Engineer: The target is Protein sym1.

Target sequence: MRKLIVALFIETVSLCVAYYEYDNIALIHPMLAPTLLGCVSGALAQSTNQYLKKKFTPNKIAKFMVWGCINGFFTSAWINILVTKIDNLFYRIVIDQTVGAVMFQLIFNILNSLWDQGEVFSPTTRASFFKSLKYSYFFWPFFSVLLFMFIPQSMMFPSNCLANLFWNLILSKIA

Starting minibinder sequence: DIEIIKIQIKILENMLKRAKKEIKELEKKLSKSSSKEEIKIIKEEIEIKKIEAKIFKILLKLAKIFLKELEKEA

Folding the sequences together gives this model.
């Protein structure tokens, strides 16, 4: 438990640093900032779930750090593609919830299977994919509506990062 | 863990120093402003930066406590 509390503190400070310094990190490379923010967000989400379960598993924290890197990098690239290539809000949401959601849940579940079992495709991977995809469709459409209707464009990325932290908490719980 | 927290303390100290510098610059800009709208915007920015500085101070205090406890056990 003490190692977990120290990890939670380190991750919380790292998240604050990544968020506060986001623009400066993006000057180094535009994709570095979302990758680092994703990494720390994944770690914090997994560590938070472990604190609630009162069970410390550093291997799972490392898994969610790797996932966070992948998620942060590809989410930023994916949002940029959606914004530049699709002008219609309805089509953006539909394509995001069909192509994007499937792609990210597939990536997560393949990573999870490789990390835990050393296999790419297993019966467990298939079941986990459909479970995480179901939860994705419960969570992300509500957030997308809130984001595009109520959040100023300047706040959209920070708001998406916060929502992504909550999503990582959900994934940490089902995985 | 000890080395990571030491790095975080250094980063937080730099962030707090920069936040305090930004507050001073905003206060100088406020004293030069004559527009009611500009004054309101600058005052809001100052309050946001003060909240950020307070958060960094709290994190620094906690980080030093964690470092002391970890070094005591080492």
């Amino acid at each position: 438990m003490r190692k977990l509390i120290v990890a939670l503190f380190i991750e919380t400070v790292s998240l604050c640093v990544a968020y506060y310094e986001y623009d400066n990190i993006a000057l180094i490379h535009p994709m570095l900032a979302p990758t680092l923010l994703g990494c720390v967000s994944g770690a914090l989400a997994q560590s938070t779930n472990q604190y609630l379960k009162k069970k410390f598993t550093p291997n799972k924290i490392a898994k969610f750090m790797v996932w966070g890197c992948i998620n942060g990098f590809f989410t930023s690239a994916w949002i940029n593609i959606l914004v530049t290539k699709i002008d219609n809000l309805f089509y953006r949401i539909v394509i995001d919830q069909t192509v994007g959601a499937v792609m990210f849940q597939l990536i997560f579940n393949i990573l999870n299977s490789l990390w835990d079992q050393g296999e790419v495709f297993s019966p467990t991977t298939r079941a986990s994919f459909f479970k995480s995809l179901k939860y994705s469709y419960f969570f992300w459409p509500f957030f997308s509506v809130l984001l595009f209707m109520f959040i100023p464009q300047s706040m959209m990325f920070p708001s998406n990062c916060l929502a992504n932290l909550f999503w990582n908490l959900i994934l940490s719980k089902i995985a | 863990d000890i080395e990571i927290i030491k790095i975080q303390i250094k980063i937080l100290e730099n962030m707090l120093k920069r936040a305090k510098k930004e507050i001073k610059e905003l206060e100088k800009k406020l004293s030069k402003s004559s527009s009611k709208e500009e004054i309101k915007i600058i005052k809001e920015e100052i309050e946001i930066k003060k909240i950020e500085a307070k958060i960094f101070k709290i994190l620094l205090k906690l980080a030093k406590i964690f470092l002391k406890e970890l070094e005591k056990e080492a």

All structures and binding outcomes here are predicted rather than measured.

In the first round, would A19N+L70A be expected to raise or lower binding relative to the starting design?

Analyst: Raise it, most likely. On binder helix 1, A19 only grazes target Y20, whereas the asparagine amide hydrogen-bonds to it. On helix 2, L70A gives up packing against target V6. The new bond plausibly outweighs that loss, though neither substitution is tested alone. This design becomes the reference, the best so far, on which the next substitutions are made.

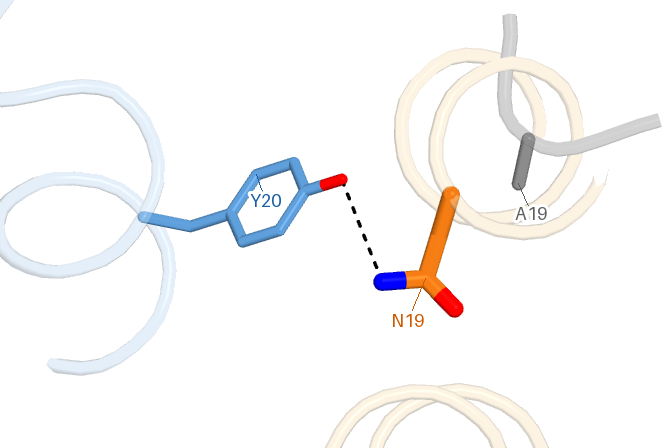
A19N beside target Y20, with the old side chain gray, the new one orange and the target blue. Only one of the repeated predictions is pictured each time, with dashes for its possible hydrogen bonds; some don't hold up in repeat predictions, and the text doesn't count them.

Engineer: What is the binding outcome of E44R?

Analyst: Essentially unchanged binding is predicted. On binder helix 2, E44 just brushes target S154, and arginine finds no lasting partner, so the charge reversal seems to have little to disturb. The reference stays.

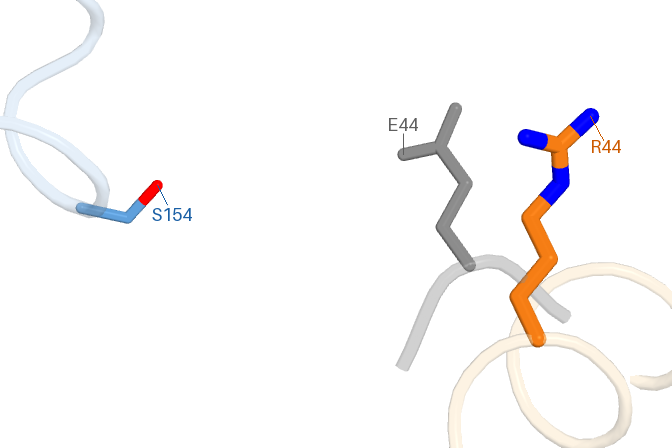
E44R near target S154.

Engineer: What effect does Q8M+E73V have?

Analyst: Strongly unfavourable: predicted binding suffers greatly. Binder Q8 packs against target I10 and V13 and hydrogen-bonds to S14 and the I10 backbone, while binder E73 forms a salt bridge with target R2. Both replacements are nonpolar, but the variant cannot be placed reliably on the target, so its contacts are unknown and neither substitution can be blamed alone. Both are dropped.

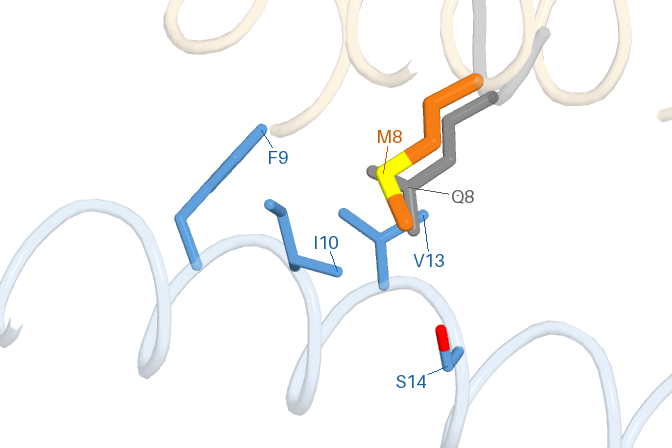
Q8M with target F9, I10, V13 and S14.

Engineer: Does I5G make a better or a worse binder?

Analyst: A far worse one, by prediction. Binder I5 touches target I10 only lightly, and glycine holds no contact. Binder D1 also loses target V6, and binder Q8 its bond to target S14, despite some gains around target Y20. Glycine may loosen the start of helix 1 and shift its seating. I5 stays.

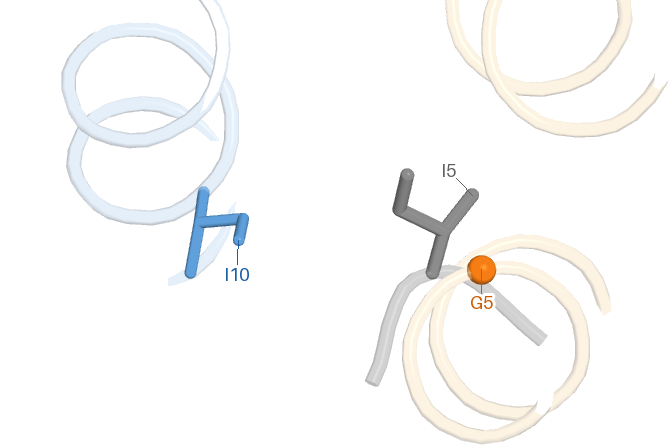
I5G near target I10.

Engineer: How should M15F affect complex formation?

Analyst: It is predicted to be disfavoured. Phenylalanine on helix 1 lies against target V17, Y20 and E21 just as methionine does, but binder N19 loses its hydrogen bond to target Y20. The bulky, rigid ring may disturb that neighbouring geometry. M15 stays.

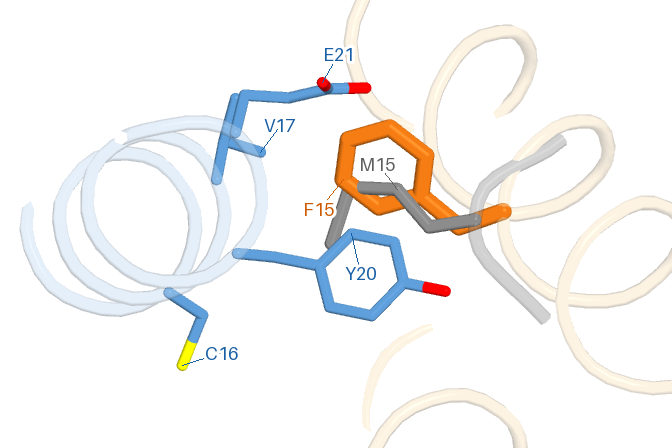
M15F among target C16, V17, Y20 and E21.

Engineer: Would E47F raise or lower binding against the reference?

Analyst: It is expected to raise it. On binder helix 2, E47 has no stable partner, while phenylalanine packs against target M155. Aromatic rings pair well with methionine's polarisable sulfur, so this probably extends the hydrophobic interface. E47F joins the reference.

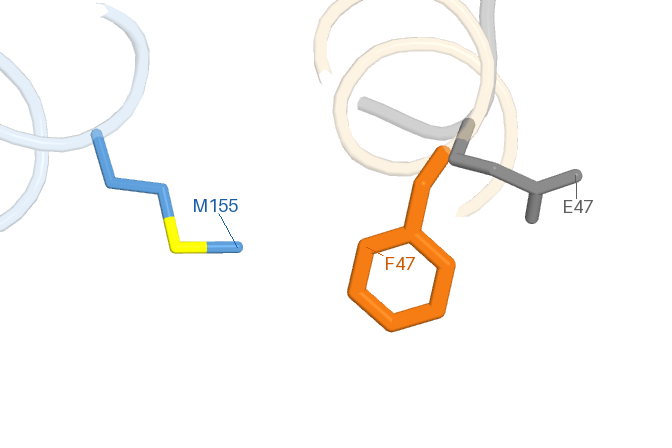
E47F beside target M155.

Engineer: Characterise the outcome of N19V+E52V.

Analyst: Severely impaired binding is predicted. Binder N19 loses its hydrogen bonding to target Y20, and binder E52 its bond and packing with target Y19. Both valines simply rest against target Y20. Binder K49 gains a bond to that tyrosine, but binder Q8 loses its own hydrogen bonds. Removing polar anchors may let the binder slip, though each substitution's share is unresolved. Neither is kept.

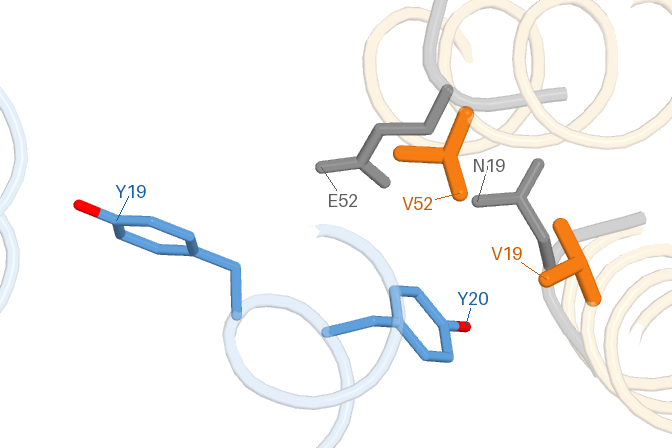
N19V+E52V with target Y19 and Y20.

Engineer: What is the effect of F56L?

Analyst: Very unfavourable: modelled binding falls sharply. The ring of binder F56, on helix 2, sits against target Y20, while leucine keeps no steady contact. Hydrophobicity alone seems insufficient without the ring's reach and flat face. F56 stays.

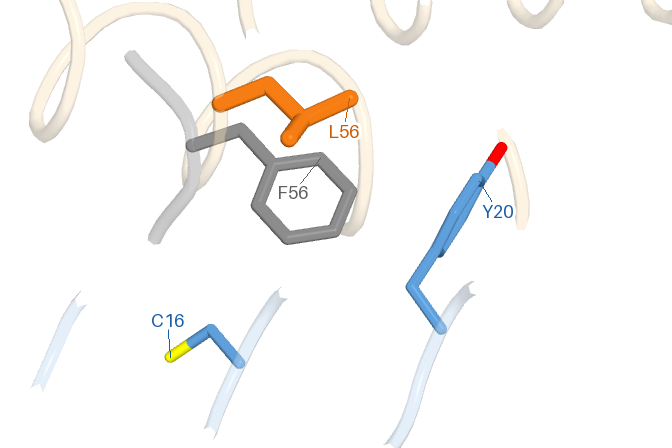
F56L near target C16 and Y20.

Engineer: Is the binder better or worse with M15L?

Analyst: Much worse, in the prediction. Leucine meets the same target residues as methionine, V17, Y20 and E21, so the contacts do not explain the drop. Its branched shape may fit less well in this particular reference, which stays as it is.

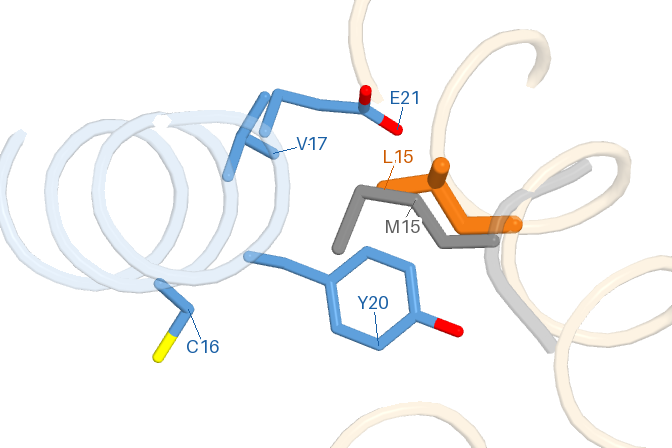
M15L among target C16, V17, Y20 and E21.

Engineer: What does R18A do to complex formation?

Analyst: It is predicted to disfavour it. Binder R18, on helix 1, forms a salt bridge with target E21 and leans on target Y20. Alanine loses the charge pair and scarcely reaches the ring, and binder N19's bond to that tyrosine disappears too. Both length and charge probably matter, and R18 stays.

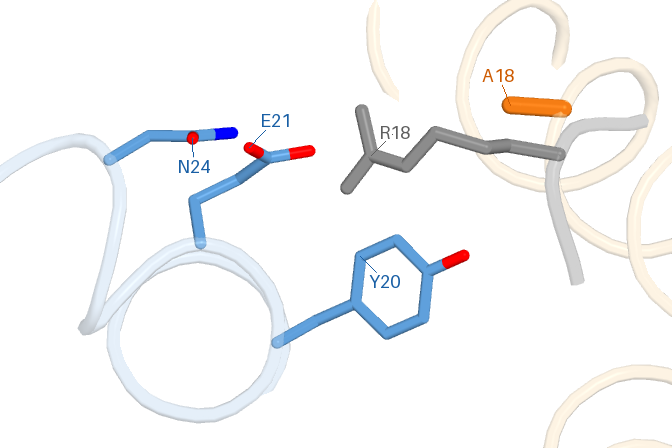
R18A with target Y20, E21 and N24.

Engineer: Should I48V raise or lower binding?

Analyst: Neither; predicted binding is about the same. Binder I48, on helix 2, packs against target S154 and M155, while the shorter valine only skims them and target Y19. Close packing here appears dispensable, but the reference keeps I48.

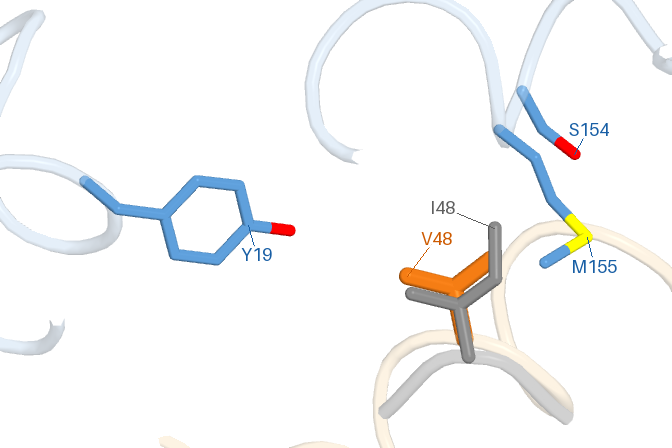
I48V near target Y19, S154 and M155.

Engineer: What outcome follows from E22I?

Analyst: Roughly unchanged binding, as computed. Binder E22 hydrogen-bonds to target Y20, and isoleucine merely grazes it. This bond from helix 1 may add little because water competes for it. The substitution is not carried forward.

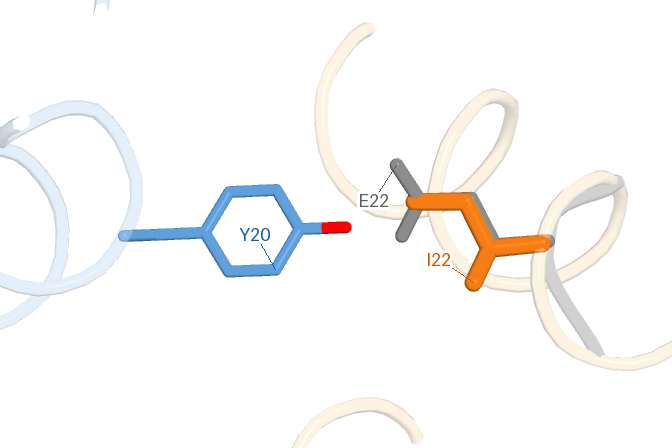
E22I beside target Y20.

Engineer: Characterise the effect of F56I.

Analyst: Unfavourable: binding is expected to suffer. Isoleucine retains packing against target Y20, but binder M15 loses contact with target E21. The retained packing may explain why the penalty is milder than with leucine, though neither aliphatic side chain matches the ring. F56 stays.

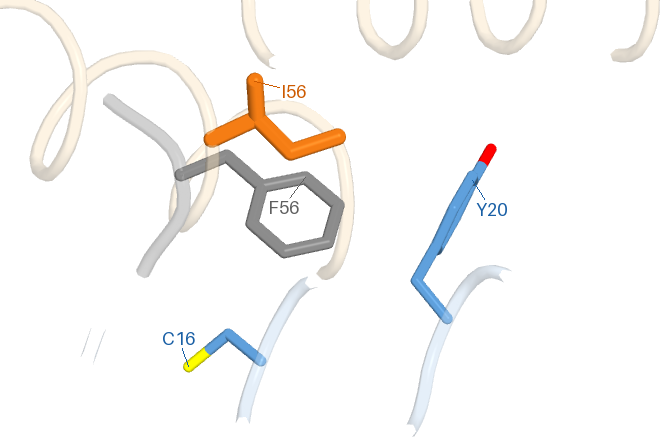
F56I near target C16 and Y20.

Engineer: Does N19I give a better or a worse binder?

Analyst: A far worse one is predicted. Hydrogen bonding from binder N19 to target Y20 gives way to plain packing, and a new contact between binder F56 and target C16 does not compensate. Together with the alanine and valine designs, this suggests that the position needs a polar partner for the tyrosine. N19 stays.

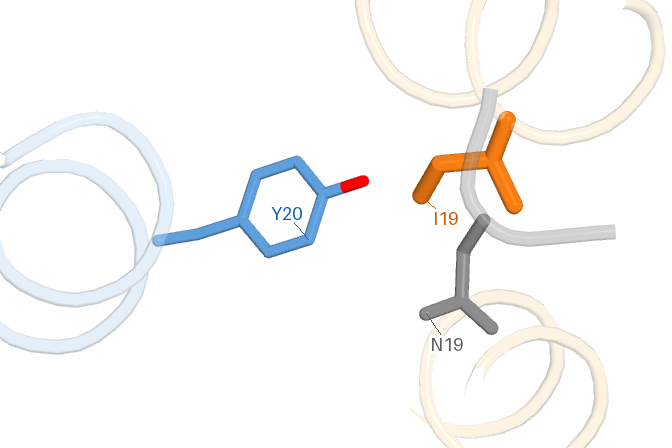
N19I beside target Y20.

Engineer: How does Q8G affect complex formation?

Analyst: It is predicted to be favoured. Binder Q8 gives up its packing and its bonds to target S14 and the I10 backbone, leaving glycine in faint contact with target F9 and V13. Binder D1 gains a salt bridge with target R2, binder I11 moves from target V17 to V13, and binder M15 trades target E21 for C16, which binder L59 releases. Removing the side chain may let helix 1 settle differently, repaying the lost bonds. Q8G joins the reference.

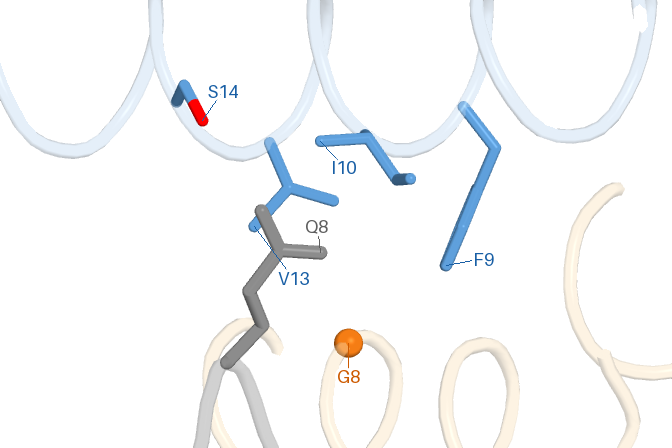
Q8G with target F9, I10, V13 and S14.

Engineer: Would E73Q raise or lower binding?

Analyst: Neither, according to the prediction. The salt bridge from binder E73 to target R2 becomes a hydrogen bond, so a neutral polar partner seems adequate at this end of helix 2. The reference keeps E73.

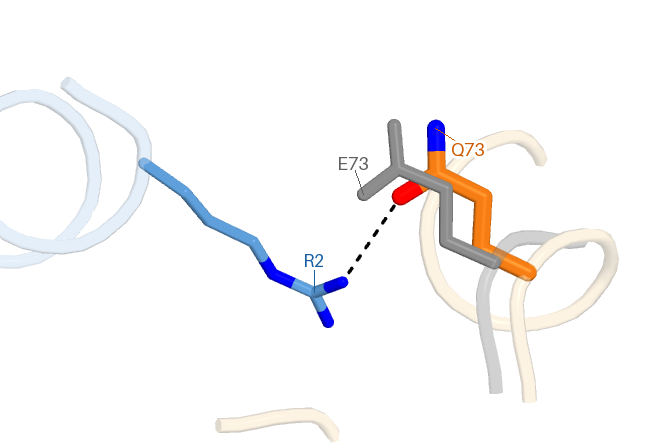
E73Q beside target R2.

Engineer: What is the binding outcome of M15L+A74E?

Analyst: Comparable binding is predicted. Leucine keeps methionine's contacts with target C16 and V17 and adds Y20, while binder position 74 stays unengaged. Binder N19 swaps its bond to target Y20 for packing, and binder E52 loses that ring. Leucine's earlier penalty is absent, perhaps because Q8G reseats the helix, although a contribution from A74E cannot be excluded. The reference stays.

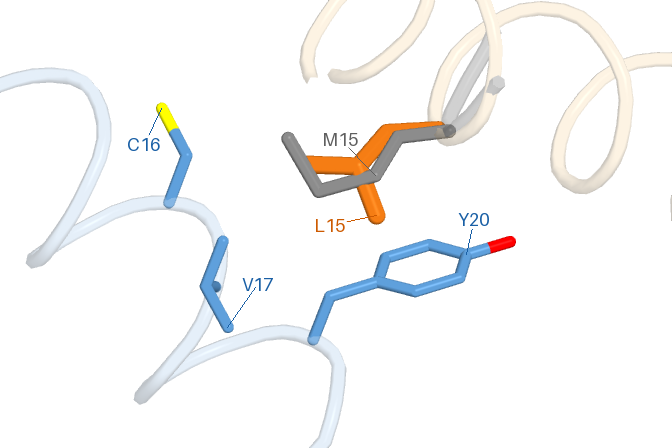
M15L among target C16, V17 and Y20.

Engineer: Which design is best overall?

Analyst: The one carrying Q8G+A19N+E47F+L70A. It is predicted to bind far better than the start, with a confidently modelled interface.

Final sequence: DIEIIKIGIKILENMLKRNKKEIKELEKKLSKSSSKEEIKIIKEEIFIKKIEAKIFKILLKLAKIFLKEAEKEA

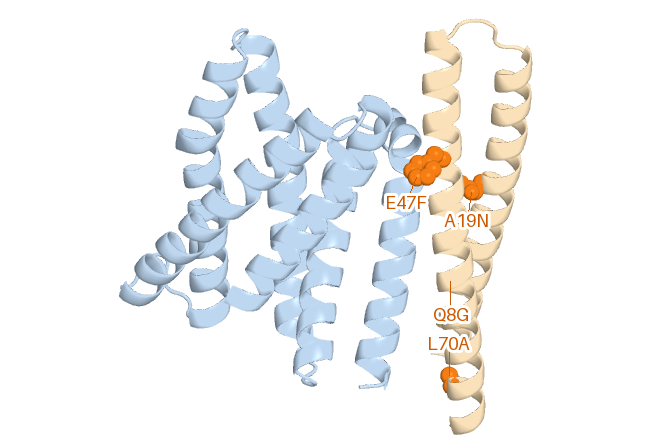
The final complex, with the target pale blue, the binder pale orange and side chains that differ from the start as orange spheres.

Engineer: What does this target want from a binder?

Analyst: The predictions favour mixed chemistry around target Y20: a hydrogen-bonding asparagine at binder position 19, an aromatic ring at 56, and an arginine at 18 that also pairs with target E21. Binder E52 bonds to target Y19, though its contribution is never isolated.

Along the target's hydrophobic stretch from F9 to V17, they favour isoleucine over glycine at binder position 5, glycine over glutamine at 8, and flexible methionine at 15, where leucine's effect depends on context. Phenylalanine at binder position 47 extends the interface to target M155. Binder positions 22, 44, 48 and 73 tolerate the substitutions tried.

The changes to avoid in the binder, as modelled, are branched nonpolar residues at 19, aliphatic replacements at 56, a bulky ring at 15, and stripping the side chain from 5 or 18.